A binder at this site on a DUF7344 domain-containing protein from Haloarcula has to satisfy a chemically mixed surface. A helical stretch sets acidic and basic side chains among alanines and a tyrosine, while a nearby loop offers both hydrophobic groups and backbone amides. Covering the greasy parts risks taking water away from the polar ones.

The target sequence is: MATHDSETERDGPLPPDVVADLLGDERRRRALEMLDRFDGPVVVGDLARAVLAAKRNVRESAIPDDEVDAVRAELYRDHLPKLTATGVVAYDSMVGTVELRCPEVLPDGQRPIPTDQ

The starting binder is a nanobody: EVQLVESGGGVVQPGGSLRLSCAASGFTFSNYFMHWVRQAPGKGPEWVSSIFFDDDFTLYADSVKGRFTISRDNSKNTLYLQMNSLRPEDTALYYCARTKEGIGSVSRIFGPGGYSSQGTLVTVSS

Computed backbone of the complex, before any changes:
């Protein structure tokens, strides 16, 4: 992807079909919701751990590293290309961070709450 | 135990070509970014090239762009560096490395769990 580690500026709202595609995958939707809760850039591996912890309703420390590694690789392989190409997420390849650029793709009242309960 | 074993170095004249290989074992190769780093005699380490999980995303240092090509074969757990139009300043010990995240500072590539220290020597000399 030619713009893999660059920011993409948006000229207007994404088409509804694009938004539906982005939100149609559970892992991708959960990653976006988790990113909305962070202030600023997040390392992709930390995002992967947060996504798994929320999915399983457990503490981040309870998740084996090899399972985090698999989700981290999935985020890079299957989700970040779409998210960066649409400008919804910016990725910095030098430090391995992502940042939500287009929070309006998410429904406003439904942000995930970290669960360590 | 993680192992990264480099091979394919040798002596070559300026303008020549070499292809380096890096055989990986002890980890799920396809889950890691892979890198080539080189260290010339008397100098610090220099990042050369990186490849994400497949051949779709590759990055090169300005000094090697257009001459070197990084690739990987996940079915063989092997990383490659095709080096063309070699110059005397390419003379170095070449290492492969792995990371979980970006290509950041040299410390990210050389840090704990980054790569083995064996390397393969490339000498470009008339």
């Amino acid at each position: 992807m030619a713009t893999h580690d660059s920011e993409t500026e948006r000229d207007g709202p994404l088409p509804p079909d694009v938004v539906a595609d982005l939100l149609g995958d559970e892992r991708r939707r959960r990653a976006l919701e988790m990113l909305d809760r962070f202030d600023g850039p997040v390392v992709v591996g930390d995002l992967a751990r947060a996504v798994l912890a929320a999915k399983r309703n457990v503490r981040e420390s309870a998740i084996p590293d090899d399972e985090v590694d698999a989700v981290r690789a999935e985020l890079y392989r299957d989700h970040l290309p779409k998210l960066t190409a649409t400008g919804v997420v910016a990725y910095d390849s030098m430090v391995g961070t992502v940042e939500l650029r287009c929070p309006e793709v998410l429904p406003d009242g439904q942000r995930p709450i970290p669960t360590d309960q | 135990e993680v192992q990264l074993v480099e091979s394919g170095g040798g002596v070559v004249q300026p303008g020549g070509s070499l292809r380096l290989s890096c055989a990986a074992s002890g980890f799920t190769f396809s889950n890691y970014f892979m890198h080539w780093v080189r260290q010339a005699p008397g100098k610090g380490p220099e990042w050369v090239s990186s490849i994400f999980f497949d051949d779709d995303f590759t990055l090169y240092a300005d000094s090697v762009k257009g001459r070197f090509t990084i690739s990987r074969d996940n079915s063989k757990n092997t990383l490659y560096l095709q080096m063309n139009s070699l110059r005397p300043e390419d003379t170095a010990l070449y290492y492969c490395a792995r990371t979980k995240e970006g290509i950041g500072s040299v410390s990210r590539i050389f840090g704990p769990g980054g790569y083995s220290s064996q390397g393969t020597l490339v000498t470009v000399s008339s």

Every structure here is predicted, and every verdict on binding is computed from those structures rather than measured. Numbering runs sequentially along each chain, not by an antibody scheme, and residues are the binder's unless assigned to the target. Each variant is compared with the parent sequence, the best design so far.

With K100→P/R108→Y introduced, predicted affinity falls. In the parent sequence, K100 forms a salt bridge with target D69 and a backbone hydrogen bond to target R72, while R108 rests against target V95. The variant cannot be placed reliably. Proline has neither a charge nor an amide hydrogen, which makes it a suspect, but the two replacements are not separated here.

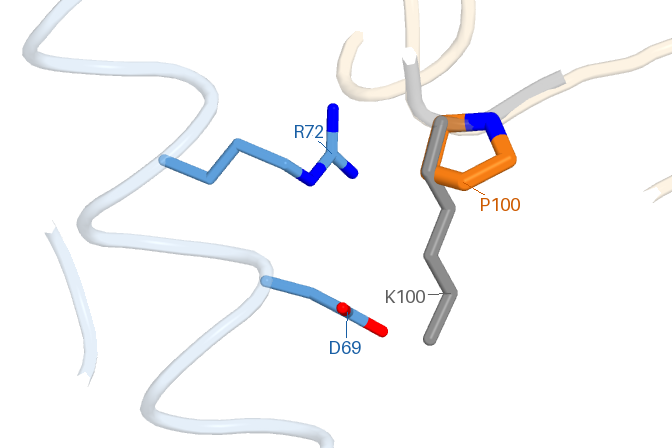
K100→P near target D69 and R72, with the variant laid onto the earlier pose; the old side chain is gray, the new one orange and the target blue. Throughout, dashed lines are the polar contacts of just the one model drawn; some don't hold up in repeat predictions, and the text doesn't count them.

What N31→F/I103→V produces is tighter predicted binding, and this becomes the parent sequence. F31 keeps the backbone hydrogen bond to target R72 and spreads its packing from target A73 to D69 and A70 as well. V103 does what isoleucine did, pairing with the backbone of target S93 and lying against target M94. The ring's wider coverage of the helix is the likelier source of the gain, though it is not tested alone.

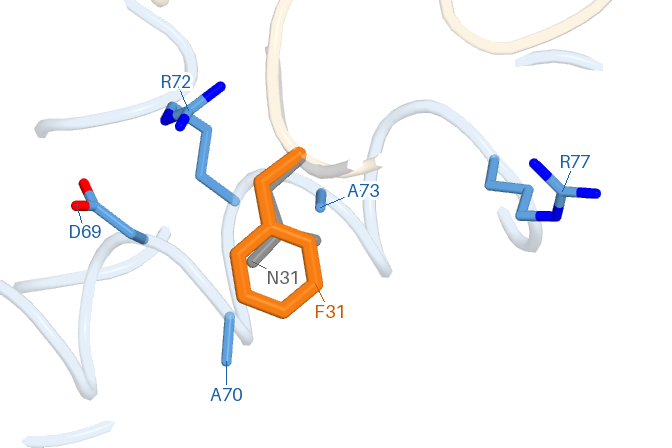
N31→F beside target D69, A70, R72 and A73.

If K100→P goes ahead alone, the parent sequence is expected to be much the better binder. No dependable complex emerges. The lysine's bonds to target D69 and R72 probably help anchor the loop, although proline also restricts the backbone, so charge may be only part of the cost.

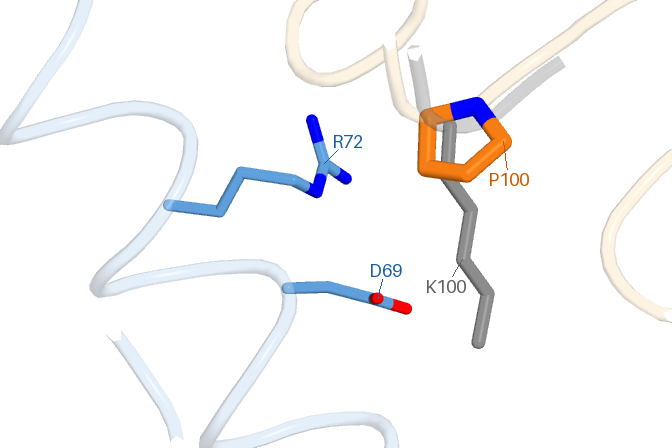
K100→P with target D69 and R72.

According to the structural model, F53→P/D54→F/G102→N greatly decreases binding. Beforehand, F53 lies against target A73 and Y76, D54 has no steady partner, and G102 grazes target Y76, S93, M94 and G96. Afterwards the docking is uncertain. Losing the F53 ring is a plausible cause, but any of the three could contribute.

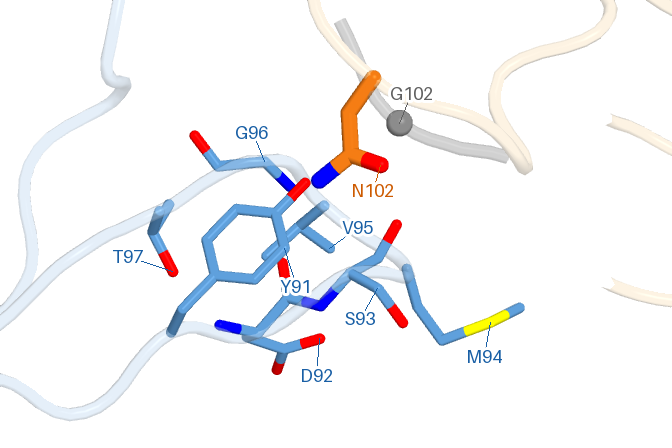
G102→N beside target residues Y91 to T97, with the variant laid onto the earlier pose.

For E101→G, the model expects binding to fall sharply. The glutamate sits against target V43 and hydrogen-bonds to target Y76 and the backbone of target G45. Glycine has no side chain for that work and loosens the loop besides, which may be why no clear binding mode remains.

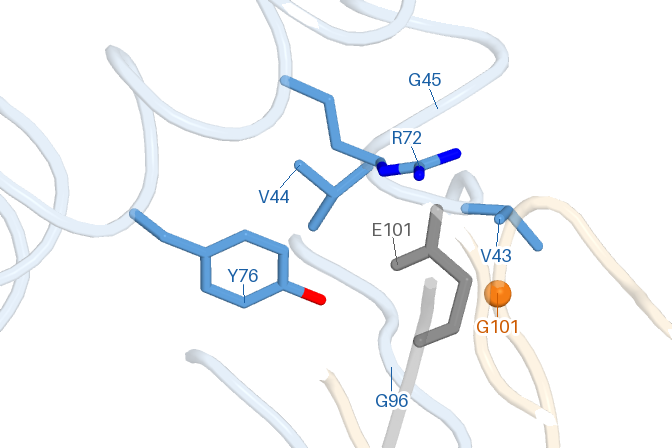
E101→G among target V43, G45 and Y76.

In this binder, F52→N/G102→N strongly reduces predicted binding. F52 had been leaning on target Y91, a contact that a small polar amide would imitate poorly, and N102 adds bulk close to the target's loop. With the variant's position unresolved, the blame cannot be divided.

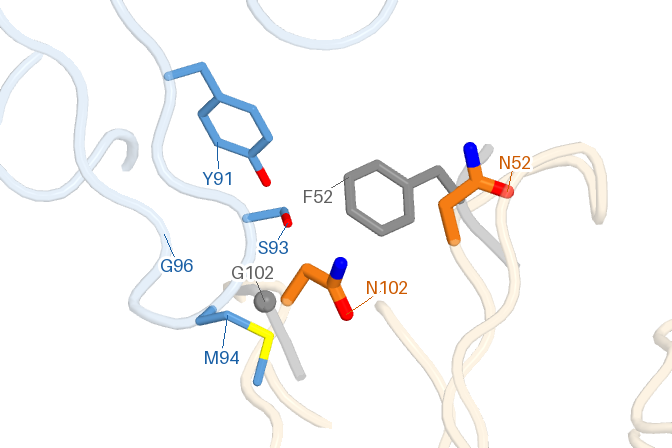
F52→N and G102→N near target Y91, S93, M94 and G96.

With F52→N/D54→F introduced, computed affinity drops. Again the ring that met target Y91 is gone, and the binder finds no convincing seat. Both variants carrying N52 lose ground, which suggests that F52 matters but says little about position 54.

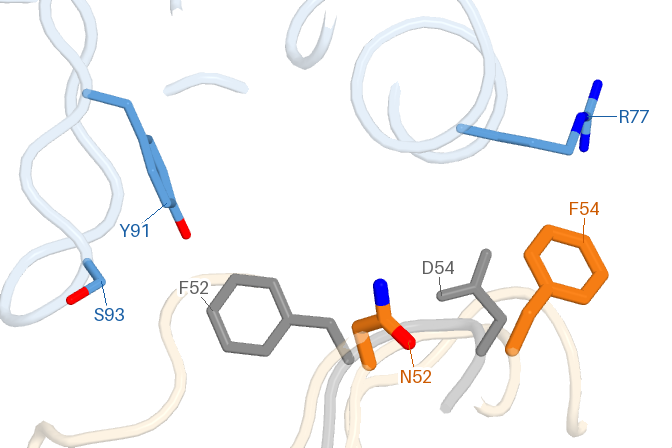
F52→N and D54→F with target R77, Y91 and S93.

What F33→V/K100→W produces is far weaker modelled binding. Valine shrinks a side chain that touched target Y76, and tryptophan puts a bulky neutral ring where lysine paired with target D69. Either could unsettle the grip on the helix, and the structure is too uncertain to say which.

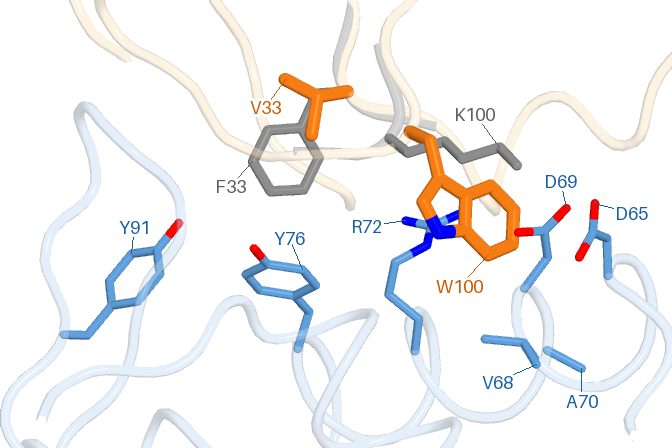
F33→V and K100→W near target D69, R72 and Y76, with the variant laid onto the earlier pose.

If F31→N/G102→F goes ahead, the parent sequence remains the better predicted binder. The variant gives up the ring covering target D69, A70 and A73, and has no well-defined placement. Since the starting design docks with N31, crowding by F102 may share the responsibility.

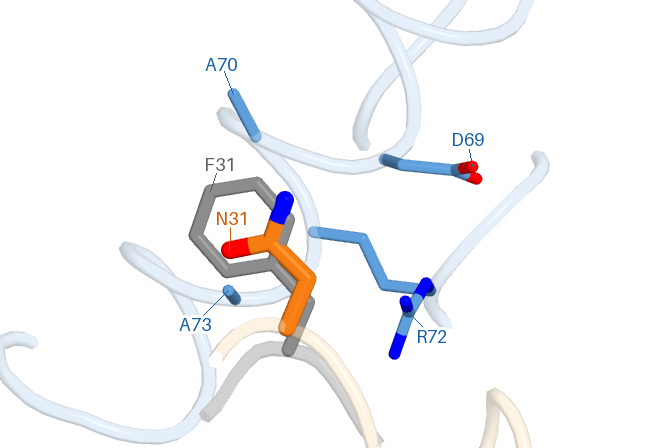
F31→N beside target D69, A70, R72 and A73.

According to the model, F57→Q/E101→I decreases binding by a wide margin. F57 has no consistent contact in this parent sequence, whereas E101 hydrogen-bonds to target G45 and Y76, as an isoleucine side chain cannot. The new geometry is unreliable, but the result echoes E101→G and points to the glutamate.

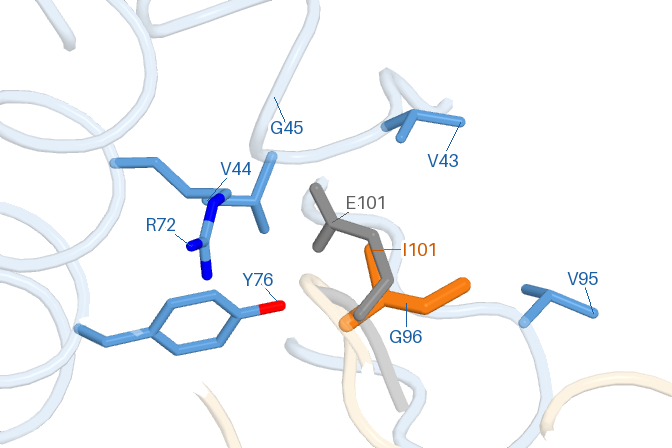
E101→I among target V43, G45 and Y76.

For D54→F alone, the model expects binding to rise substantially, and the replacement is carried forward. An idle aspartate becomes a ring lying against target Y76 and R77, and both tyrosine and arginine offer flat surfaces that suit an aromatic partner. Contacts appear elsewhere too: S30 makes a backbone hydrogen bond to target R77, Y32 bonds to target D69, and F52 meets target S93. The earlier losses involving F54 therefore probably came from the accompanying replacements.

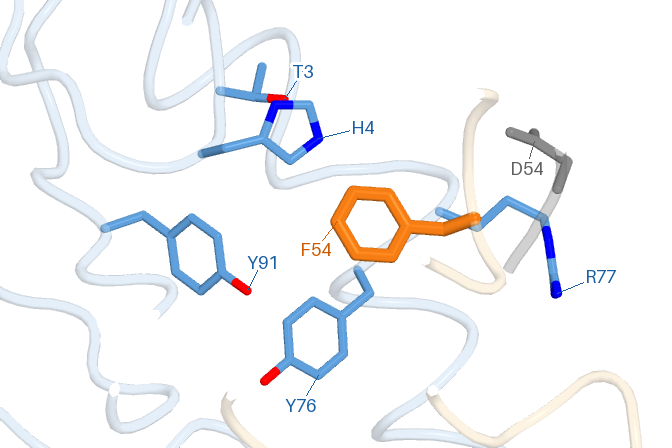
D54→F near target Y76, R77 and Y91, with the old binder laid onto the new pose.

In this binder, F57→H/G102→N/S107→E boosts predicted binding, and all three join the parent sequence. F57 had by now come to rest on target M1 and H4, and histidine keeps only the latter. N102 merely brushes target M94 and V95, position 107 has no stable contact either way, and F54 now also reaches target Y91. The replaced residues' own contacts do not explain the gain, but N102 is evidently tolerable in this setting.

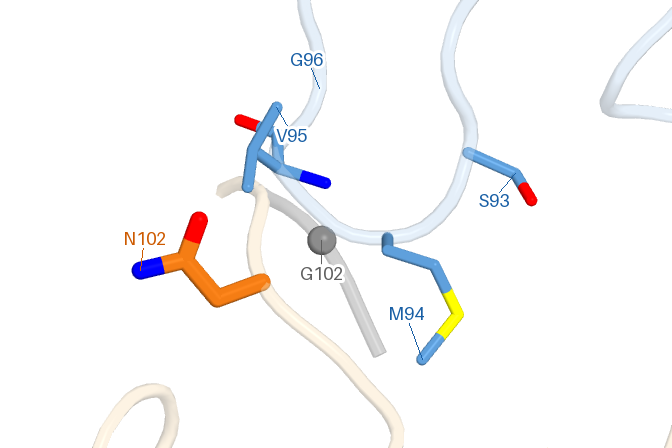
G102→N beside target S93, M94, V95 and G96.

With S30→Y/Y32→H/R108→W introduced, predicted affinity falls steeply. Position 30 keeps its backbone bond to target R77, but H32 loses the tyrosine's hydrogen bond to target D69, and position 108 shifts from target M94 to V95. Histidine may be too short to reach the carboxylate, though the two new bulky rings could also be costly.

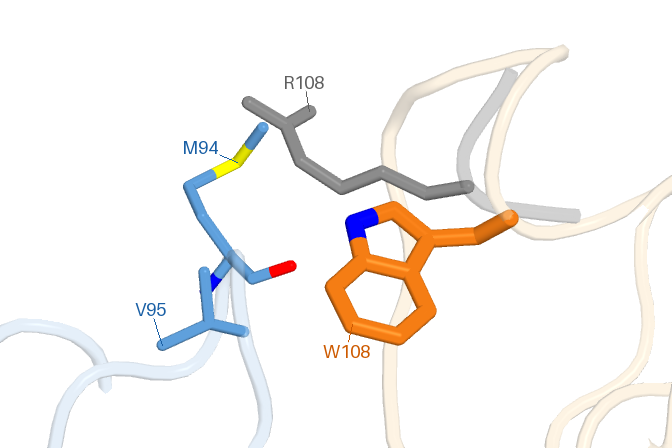
R108→W with target M94 and V95.

What S30→D/V103→I produces is weaker computed binding. D30 retains the backbone bond to target R77, and I103 still lies against target M94 while switching its backbone partner from that residue to target S93. E101 and G104 even gain backbone hydrogen bonds, to target Y76 and M94 respectively. The contacts leave the loss unexplained, though partly burying a new charge at position 30 is one possibility.

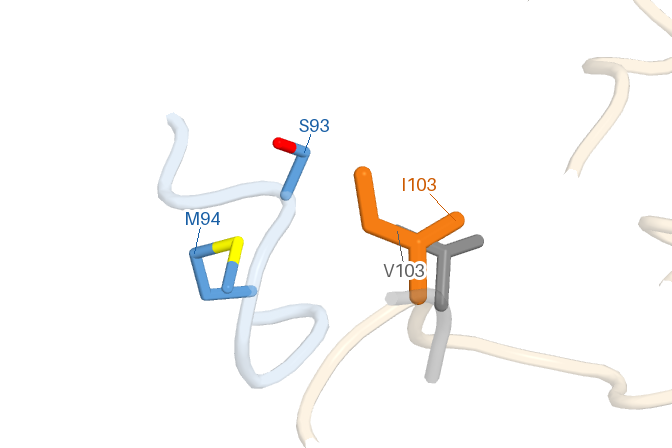
V103→I with target S93 and M94.

If F53→S/V103→I goes ahead, the parent sequence is predicted to stay far ahead. Serine removes the ring on target A73 and Y76, and the complex no longer settles into a trustworthy arrangement. Other designs dock with I103, so suspicion falls mainly on position 53.

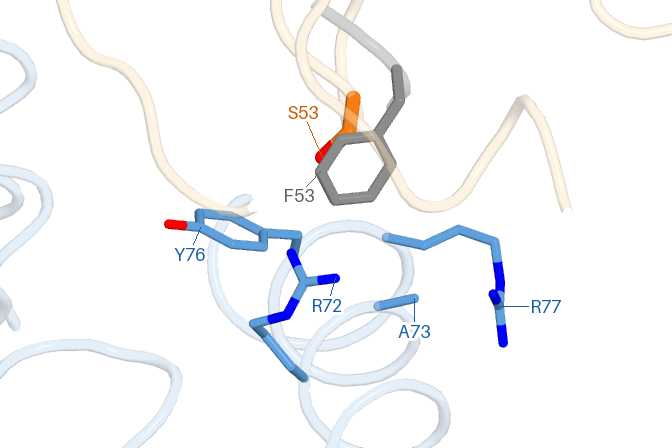
F53→S beside target R72, A73, Y76 and R77.

According to the structural model, F53→L greatly decreases binding. Leucine still touches target A73 and Y76, yet S30 loses its bond to target R77, Y32 its bond to target D69, and F52 its contact with target S93. Hydrophobicity alone seems insufficient: the flat ring may set the binder at the angle its neighbours need.

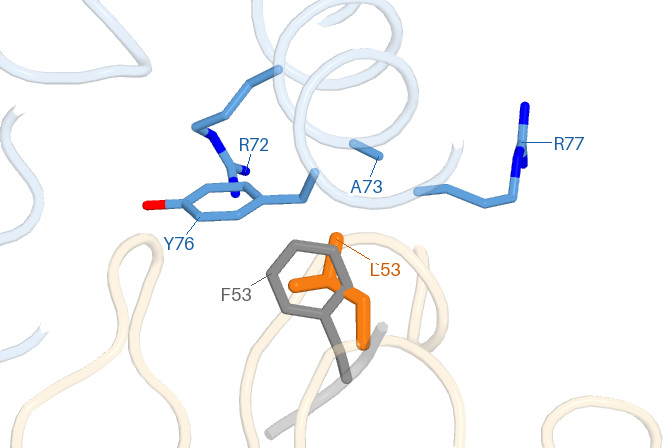
F53→L beside target R72, A73, Y76 and R77.

For F53→W/D55→H, the model expects binding to fall heavily. Tryptophan may be too large for the space over target A73 and Y76, and histidine replaces an aspartate that hydrogen-bonds to target H4. Without a credible docked structure, the two effects cannot be told apart.

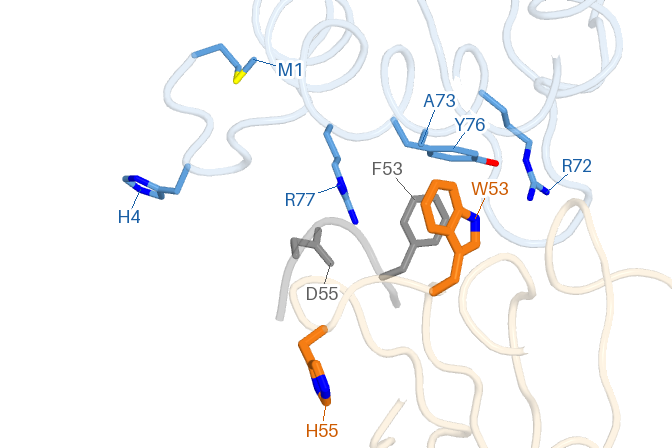
F53→W and D55→H near target H4, A73 and Y76.

The best design overall carries N31→F/D54→F/F57→H/G102→N/I103→V/S107→E. It is predicted to bind far better than the starting nanobody, and its interface is modelled with confidence.

Its sequence is: EVQLVESGGGVVQPGGSLRLSCAASGFTFSFYFMHWVRQAPGKGPEWVSSIFFFDDHTLYADSVKGRFTISRDNSKNTLYLQMNSLRPEDTALYYCARTKENVGSVERIFGPGGYSSQGTLVTVSS

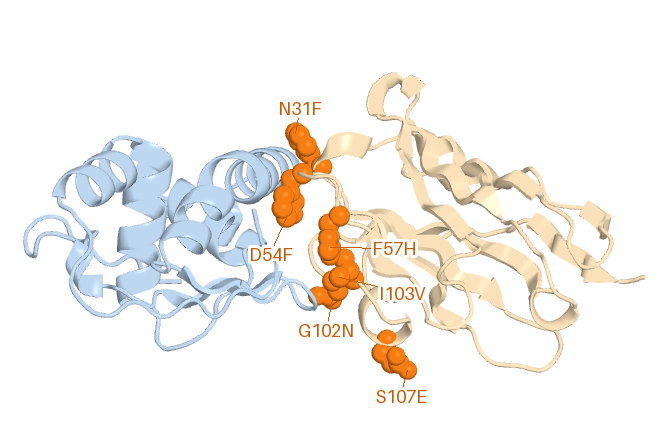
The whole final complex, with the target pale blue, the binder pale orange and side chains that differ from the start as orange spheres.

The predictions favor an aromatic cover over the target's helix: F31 on target D69, A70 and A73, and F33, F53 and F54 around target Y76, with F52 alongside on target H4 and S93. The cleanest evidence is at position 54, where phenylalanine far outdoes aspartate, and at 53, where leucine cannot stand in for it. They also favor specific polar partners within that cover, namely K100 and Y32 for target D69, and E101 for target G45 and Y76. V103 holds target M94 through both backbone and side chain. The things to avoid are proline at 100, loss of the carboxylate at 101 and a different shape at 53. On the weaker evidence of combined replacements, it is also best not to shrink the rings at 32, 33 or 52.